# Editing a nanobody against a Devosia MarR-family transcriptional regulator

Target sequence: MAVLDLKHLPGHLARRFHQISTTLFDVEMSRVGLVLTPVQFAALVALRDRPDVDQATLAATIAYDRTTIGGVIDRLAEKGMVERNADPSDRRCKRLKLAPAGRDALAIAEPLVARSQQELVSSLSATEQEQLLGLMQKVVDALGDKSRTSRSH

Starting nanobody binder, numbered sequentially: QVQLQESGGGLVQAGGSLRLSCAASGRTFSNIARGWFRQAPGKEREFVAAVQWEGGPIYNADSVKGRFTISRDNAKNTVSLQMNSLKPEDTAVYYCAAWRTYPSSSPFTIYWGQGTQVTVSS

Structure prediction before any mutation:
């Protein structure tokens, strides 16, 4: 028997919670035949809300690993959902924007993602949902800078 | 290439019904979803309903739940939207749409019809 009781560790519970959230997300995407991951969806939302950002800004906005965000963007570009354009003032810099296909995919995905999140917390009362979100937000607000991996430089 | 043609739009009194139809022609795939979107003046395009190539309806927007029913006839390559208990808020251009549903290295593509006007008078 392990000395450490994993089921009482906040990090372990958060990982299991995230796995459930991802599963529910994937079910909804499968219903409509979209091939999107949660991080790809987050990137599309961020670009809709804040266009013409560079890759590093996008990674920061969605709290994703800077060293692997390029692969996320590559997949979205392959799908025709995101465009990379050279910055006229700095040709080494690429600006990202949401393509029409990405806007269309979001119109389909967004209401379904909202449904998945309601299902995720559906076993909780309204009061418990407020408490859960408040406590999670409190931790994120206090320690959010430490969520980036040490591999991202 | 998929070509989509809507029909059945028009003017109707509140509380009435309309049935929209969408015929598809051109290249067909077994892995295509079909759906309806609508766009009211000054608003963004809203996803209304969808159905997979096989199986039943896969989505209905909360705003039309219980009032609109999507159905398909694979033999005629058509998709229909039965709209009951229509409200003035349902006034919009309705677009038929189709998109490929399998993962691939191909770009995501949605095929749009030209749209059909539905006007619900109060």
């Amino acid at each position: 028997m392990a000395v450490l009781d994993l089921k009482h560790l906040p990090g372990h519970l958060a990982r299991r919670f995230h796995q459930i959230s991802t599963t529910l997300f994937d079910v909804e995407m499968s219903r409509v035949g979209l091939v999107l991951t949660p991080v790809q969806f987050a990137a599309l939302v961020a670009l809709r809300d804040r266009p013409d950002v560079d890759q590093a800004t996008l990674a920061a906005t969605i709290a994703y690993d800077r060293t692997t965000i390029g692969g996320v963007i590559d997949r979205l570009a392959e799908k025709g959902m995101v465009e990379r354009n050279a910055d006229p003032s700095d040709r080494r810099c690429k600006r990202l924007k949401l393509a029409p296909a990405g806007r269309d995919a979001l119109a389909i995905a967004e209401p379904l993602v909202a449904r998945s999140q309601q299902e995720l917390v559906s076993s909780l009362s309204a009061t418990e949902q407020e408490q859960l979100l408040g406590l999670m937000q409190k931790v994120v607000d206090a320690l959010g800078d430490k969520s980036r991996t040490s591999r991202s430089h | 290439q998929v070509q989509l043609q809507e029909s059945g739009g028009g003017l109707v009194q509140a509380g009435g019904s309309l049935r929209l139809s969408c015929a598809a022609s051109g290249r067909t795939f077994s892995n295509i979803a079909r759906g309806w979107f609508r766009q009211a003046p000054g608003k963004e395009r809203e996803f209304v309903a969808a159905v997979q190539w096989e199986g039943g309806p896969i989505y209905n927007a909360d705003s039309v739940k219980g009032r609109f029913t999507i159905s398909r006839d694979n033999a005629k390559n058509t998709v229909s939207l039965q709209m009951n208990s229509l409200k003035p808020e349902d006034t919009a251009v309705y677009y038929c749409a189709a998109w490929r549903t399998y993962p691939s290295s191909s770009p995501f593509t949605i095929y749009w019809g030209q749209g059909t006007q539905v006007t619900v008078s109060s």

All structures and outcomes here are model predictions, not experimental measurements.

## Trial 1: Asn31→Thr/Ile58→Thr/Ser106→Asn

Problem: Rate these edits to the starting binder for their effect on binding.

Solution: Harmful, most likely. In CDR2, Thr58 loses isoleucine's packing against target Arg31 and Val32, and binder Phe47 also loses target Val32. Binder positions 31 and 106 make little or no contact either way, so reduced nonpolar packing may be responsible. The parent sequence, meaning the best so far, changes only when a trial improves on it.

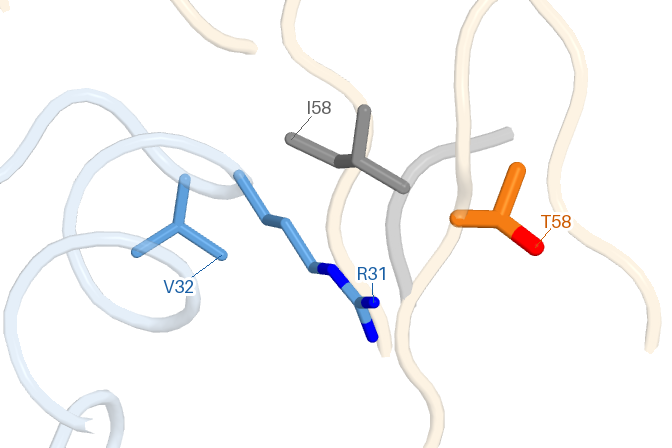
Ile58→Thr beside target Arg31 and Val32, with the old side chain gray, the new orange and the target blue. Here and below, any dashes link polar atoms that lie close in one sampled model; the text follows the consensus of the predictions, so the two can differ.

## Trial 2: Ile58→Leu/Tyr59→Met/Pro107→Ile

Problem: What's the likely effect of these edits?

Solution: Likely a loss in binding. Leu58 gives up target Arg31 and Val32; Met59 picks them up but abandons target Pro111 and Arg115. In CDR3, Ile107 settles against target Lys79. Binder Phe47 again loses target Val32, a possible contributor.

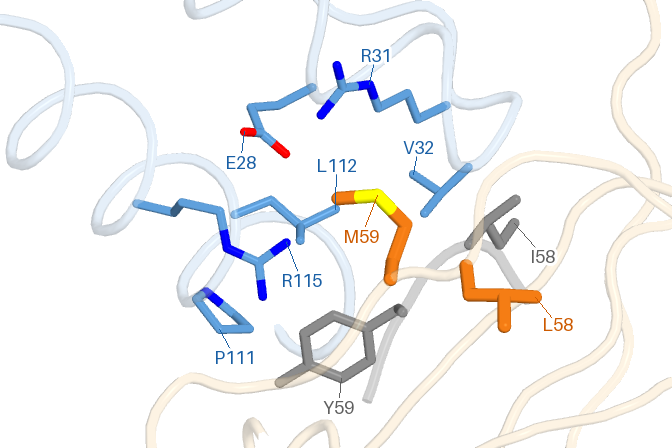
Tyr59→Met/Ile58→Leu with target Arg31, Val32, Pro111, Leu112 and Arg115.

## Trial 3: Gln52→Leu/Ile58→Val/Trp99→Phe

Problem: Would these edits likely compromise the binder's hold?

Solution: Yes, likely severely. Binder Gln52 and Trp99 hydrogen-bond to the target backbone at Arg31 and Val32, respectively. Leucine and phenylalanine side chains cannot make those bonds, a plausible cause, although the variant cannot be placed reliably.

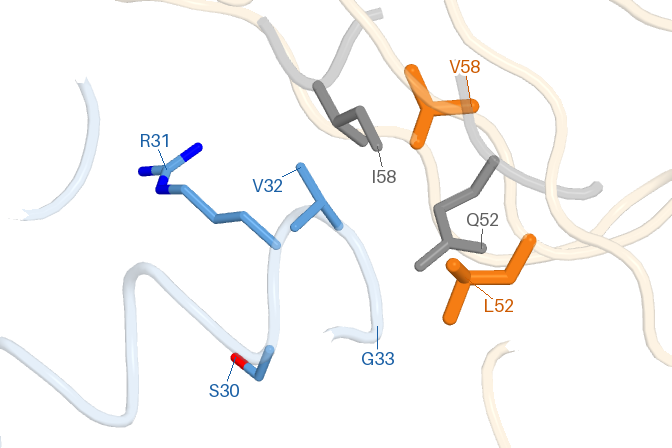
Gln52→Leu/Ile58→Val with target Ser30 through Gly33.

## Trial 4: Ala33→Lys/Ser106→Tyr/Phe108→Val

Problem: Rate this combination's effect on binding.

Solution: Very harmful, most likely. In the parent sequence, Phe108 nestles among target Leu34, Met81, Ala101 and Ala105, a hydrophobic patch that valine may be too small to cover. The other edits add bulk where the binder only grazes the target. The variant's position is uncertain, and no single edit can be blamed.

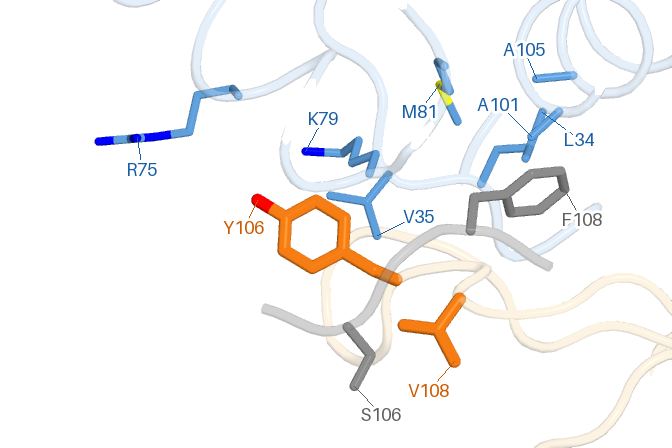
Phe108→Val/Ser106→Tyr, laid onto the parent's pose, with target Leu34, Lys79, Met81, Ala101 and Ala105.

## Trial 5: Tyr59→Phe/Trp99→Phe/Ser105→Thr

Problem: What effect are these edits likely to have?

Solution: Likely a large loss in binding. No dependable complex emerges. Binder Ser105 has no stable contact to lose, while position 59 sheds its hydroxyl and position 99 its indole NH. Trp99→Phe recurs from trial 3, casting suspicion on the missing bond to target Val32.

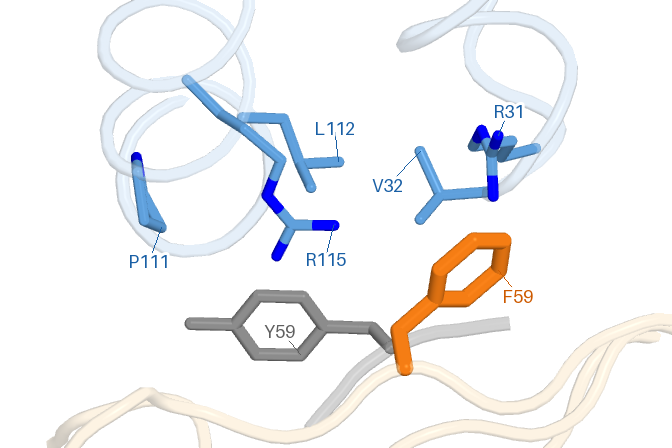
Tyr59→Phe, laid onto the parent's pose, with target Pro111, Leu112 and Arg115.

## Trial 6: Pro103→Ile/Pro107→Leu/Phe108→Leu

Problem: Would these CDR3 edits likely compromise the hold?

Solution: Yes, probably greatly. The variant finds no convincing placement. Leucine may fit the target's Leu34 and Met81 patch less well than the binder's Phe108 ring, and replacing both prolines may loosen the loop.

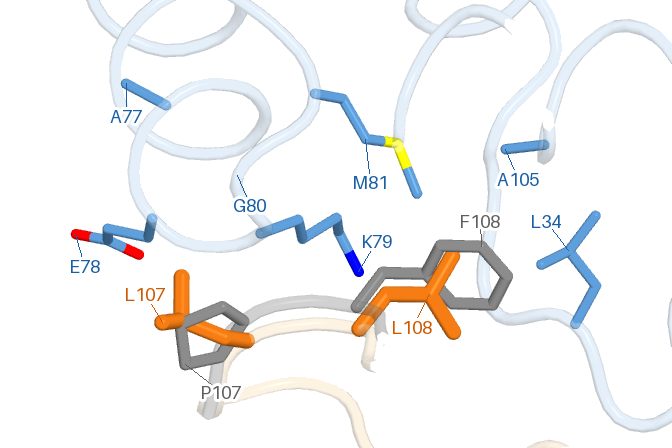
Phe108→Leu/Pro107→Leu with target Leu34, Lys79, Met81 and Ala105.

## Trial 7: Tyr59→Ile/Trp99→Tyr/Ser105→Leu

Problem: Rate these edits as a change to binding.

Solution: Harmful, most likely. Tyr99 preserves the hydrogen bond to target Val32, perhaps explaining a milder decline than with phenylalanine. However, Ile59 trades target Pro111 and Arg115 for Arg31 and Val32, and binder framework residues Phe47 and Trp112 lose target Val32 and Asp104, respectively. Leu105 finds no steady partner.

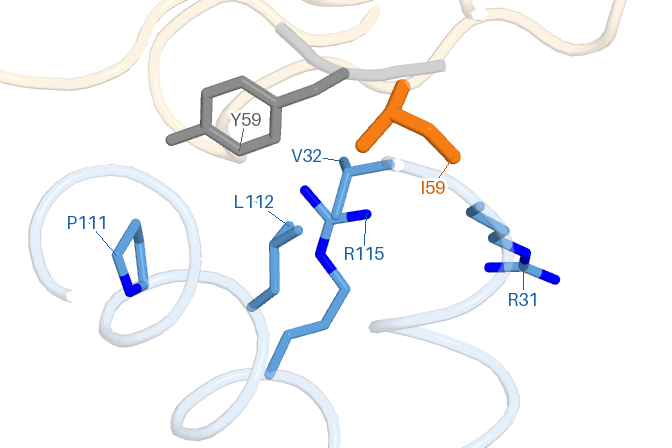
Tyr59→Ile with target Arg31, Val32, Pro111, Leu112 and Arg115.

## Trial 8: Tyr59→Gly/Thr101→Glu/Ser105→Ala

Problem: What's the likely effect of this combination?

Solution: Likely no real change, so the parent sequence stays. Gly59 forfeits target Pro111, Leu112 and Arg115, Glu101 shifts from target Gly33 to Val35, and Ala105 brushes target Glu78. New packing by binder Ala50, Gln52 and Trp99 around target Val32 and Gly33 may compensate. The binder's Tyr59 ring appears dispensable here.

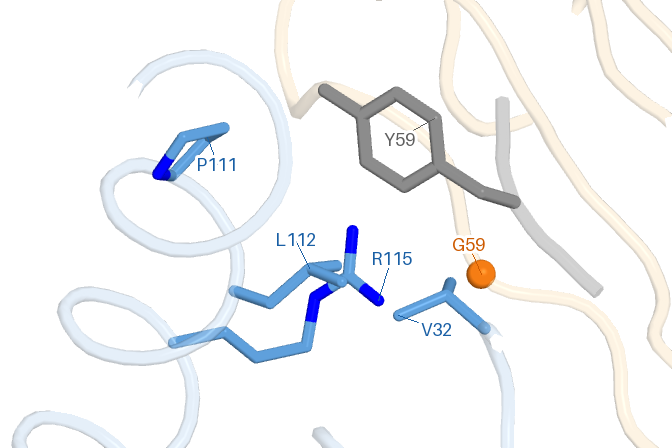
Tyr59→Gly with target Val32, Pro111, Leu112 and Arg115.

## Trial 9: Arg34→Ile/Ile58→Thr/Thr101→Val

Problem: Would these edits likely weaken the hold?

Solution: Unlikely; the hold would probably tighten. Val101 rests against target Gly33 as threonine does, Thr58 keeps only a glancing contact with target Arg31, and binder position 34 in CDR1 stays off the interface. These contacts do not explain the gain, but Thr58, also present in trial 1, is evidently tolerable. All three edits enter the parent sequence.

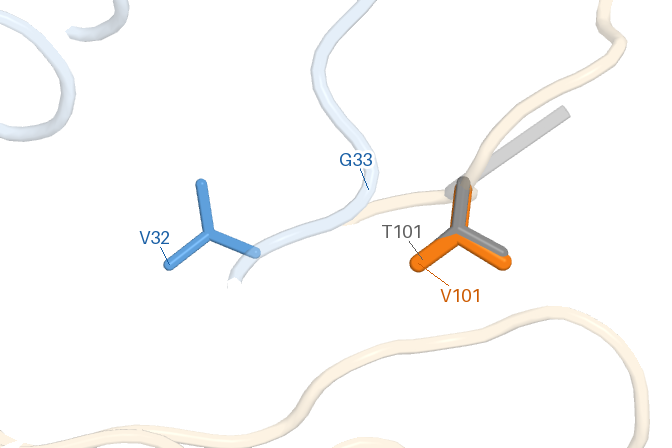
Thr101→Val with target Val32 and Gly33.

## Trial 10: Pro57→Arg/Val101→Thr/Pro107→Leu

Problem: Rate this set's effect on binding.

Solution: Very harmful, most likely. Arg57 loses proline's packing against target Arg31 and brings a like charge toward it. Thr101 still meets target Gly33, and Leu107 leans more firmly on target Lys79. Repulsion or lost proline rigidity could outweigh the contacts that binder Gln52 and Tyr59 gain.

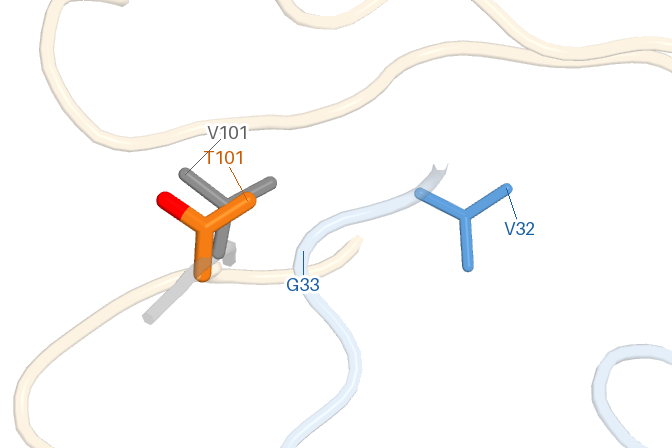
Val101→Thr with target Val32 and Gly33.

## Trial 11: Ala33→Thr/Tyr102→Val/Pro107→Arg

Problem: What's the likely result of these edits?

Solution: Likely a gain in binding. In CDR1, Thr33 fits against target Val32, which alanine only grazes. Arg107 skims target Glu78, Lys79 and Gly80 without a salt bridge. Val102 loses a backbone hydrogen bond to target Gly33 and most contact with target Val35, a cost Thr33 may offset. All three edits carry forward.

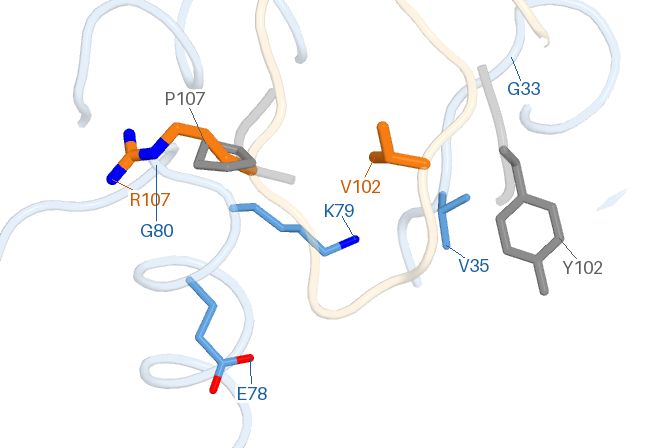
Pro107→Arg/Tyr102→Val with target Gly33, Val35, Glu78, Lys79 and Gly80.

## Trial 12: Thr33→Ile/Gln52→Asn/Ile110→Ser

Problem: Would this combination likely compromise the hold?

Solution: Yes, likely compromising it. Asn52, one methylene shorter than glutamine, loses the hydrogen bonds to the target backbone at Ser30 and Arg31, suggesting that reach matters. Ile33 retains target Val32 and Ser110 adds a hydrogen bond to target Asp104, but binder Phe47 and Tyr59 lose target Ile108 and Leu112, respectively.

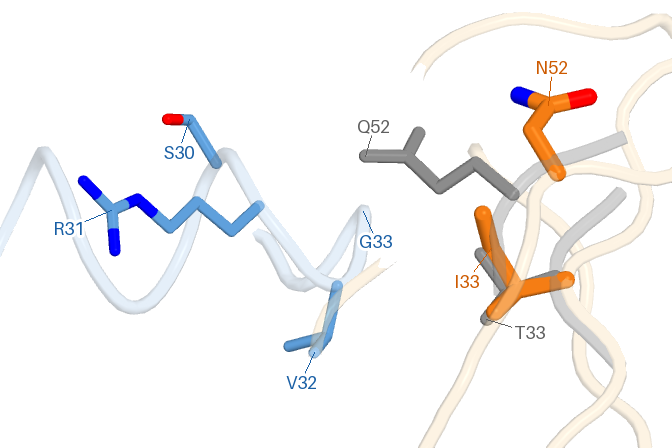
Thr33→Ile/Gln52→Asn with target Ser30 through Gly33.

## Trial 13: Pro57→Asp/Ser105→Arg/Ser106→Trp

Problem: Rate these edits for their effect on binding.

Solution: Very harmful, most likely. Arg105 turns a light contact with target Glu78 into a salt bridge but approaches target Arg75, whose charge may cancel the benefit. Trp106 adds bulk without firmer contact. Asp57 loses a faint contact with target Arg31, and removing this proline may again unsettle CDR2.

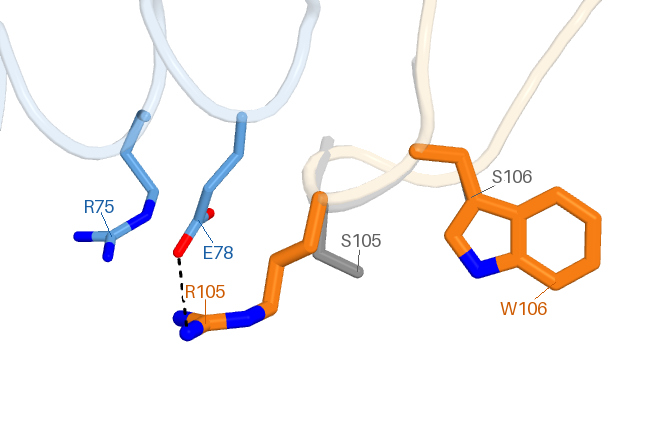
Ser105→Arg/Ser106→Trp with target Arg75 and Glu78.

## Trial 14: Val101→Tyr/Ser104→Asp/Ser105→Val

Problem: What's the likely effect of these CDR3 edits?

Solution: Likely no real change. Tyr101 meets target Gly33 just as valine does. Asp104 and Val105 surrender only marginal contacts with target Val35, Arg75, Glu78 and Lys79, which probably contribute little. The parent sequence stays.

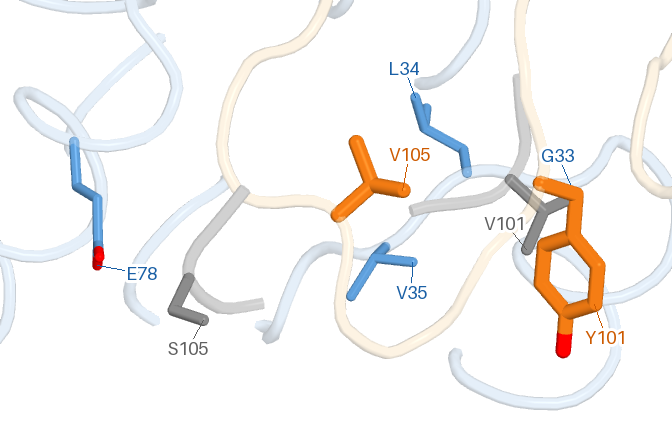
Val101→Tyr/Ser105→Val with target Gly33, Leu34, Val35 and Glu78.

## Trial 15: Glu54→Gly/Ser104→Pro/Ser106→Asn

Problem: Would these edits likely loosen the hold?

Solution: Unlikely; it would probably tighten. Asn106 presses against target Lys79, which serine only brushes. Gly54 and Pro104 have no steady partners, yet binder Val101 moves from target Gly33 to the hydrophobic Leu34 and Val35, and binder Phe108 gains target Ile108. Since Asn106 lacks its closer contact in trial 1, the surrounding loop, perhaps reshaped by Pro104, may matter. All three edits are kept.

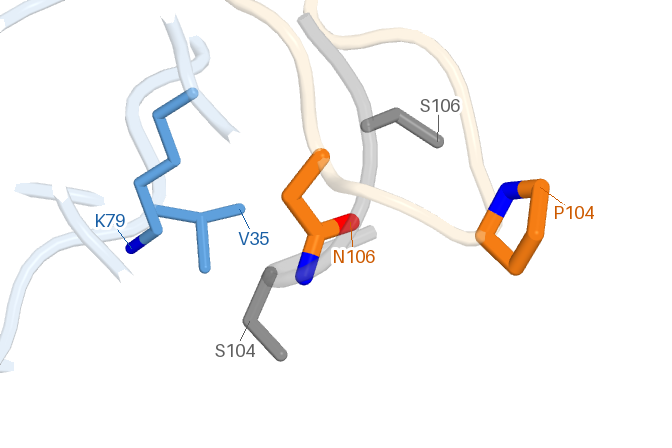
Ser106→Asn/Ser104→Pro with target Val35 and Lys79.

## Trial 16: Phe29→Val/Asn31→Thr/Ile110→Ser

Problem: Rate this combination as a change to binding.

Solution: Harmful, most likely. Ser110 adds a hydrogen bond to target Asp104, as binder Thr33 does to target Val32. However, binder Gln52 loses its bond to target Arg31, and binder Phe47 and Tyr59 lose packing. The edited CDR1 positions stay off the interface but could alter loop shape.

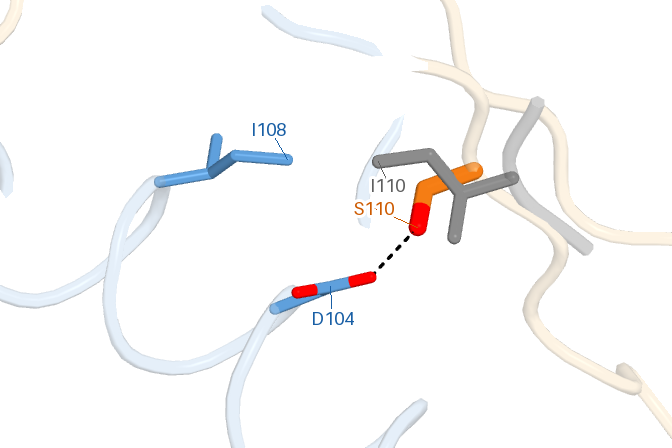
Ile110→Ser with target Asp104 and Ile108.

## Trial 17: Thr28→Gly/Thr109→Val/Ile110→Ser

Problem: What's the likely effect of this set?

Solution: Likely a large loss in binding. Binder positions 28 and 109 have no lasting contact either way. Target Asp104 gains a hydrogen bond from Ser110 and a salt bridge from binder Arg45, while binder Val101 and Asn106 lose target Leu34 and Lys79, respectively. Every variant with Ser110 fares worse, suggesting that isoleucine's bulk helps, though no trial isolates it.

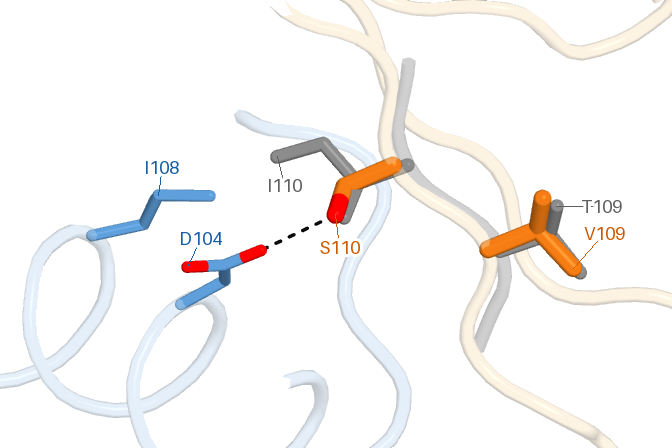
Ile110→Ser/Thr109→Val with target Asp104 and Ile108.

## The resulting design

The best design comes from trial 15 and also carries the edits of trials 9 and 11. It is predicted to bind far better than the start.

Final sequence: QVQLQESGGGLVQAGGSLRLSCAASGRTFSNITIGWFRQAPGKEREFVAAVQWGGGPTYNADSVKGRFTISRDNAKNTVSLQMNSLKPEDTAVYYCAAWRVVPPSNRFTIYWGQGTQVTVSS

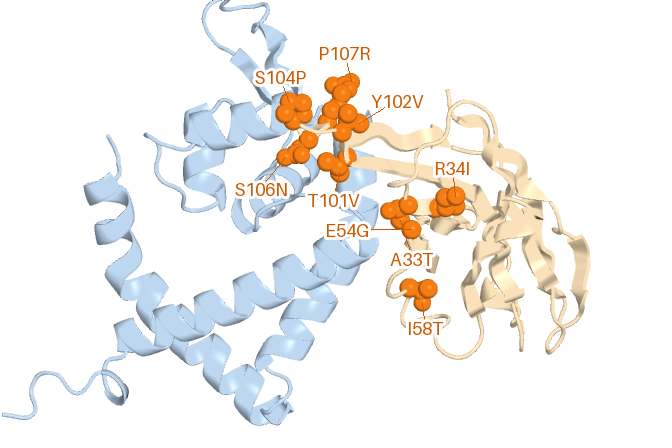
The final complex, with the target pale blue, the binder pale orange and side chains that differ from the start as orange spheres.

## What this target wants

The predictions favor a hydrophobic core: an aromatic Phe108 on the binder against target Leu34, Met81, Ala101 and Ala105, with binder Phe37, Phe47 and Trp99 around target Ile108. They also favor donors long enough to reach the target backbone from Ser30 to Val32, as binder Gln52 and Trp99 do.

Around that core, the preferred model pairs binder Thr33 with target Val32, binder Val101 with target Leu34 and Val35, and binder Asn106 and Arg107 with target Lys79. The binder's bulky Ile110 and Trp112 cover target Asp104, and its acidic Asp62 meets target Arg115. Binder positions 58, 59 and 101 tolerate some variety.

Because edits come in groups, the cautions are inferences. The predictions disfavor shrinking binder Phe108 or Ile110, shortening Gln52, removing the donor at 52 or 99, replacing Pro57 with a charged residue, and placing positive charge beside target Arg75. They do not reward new polar bonds at target Asp104 when packing is lost elsewhere.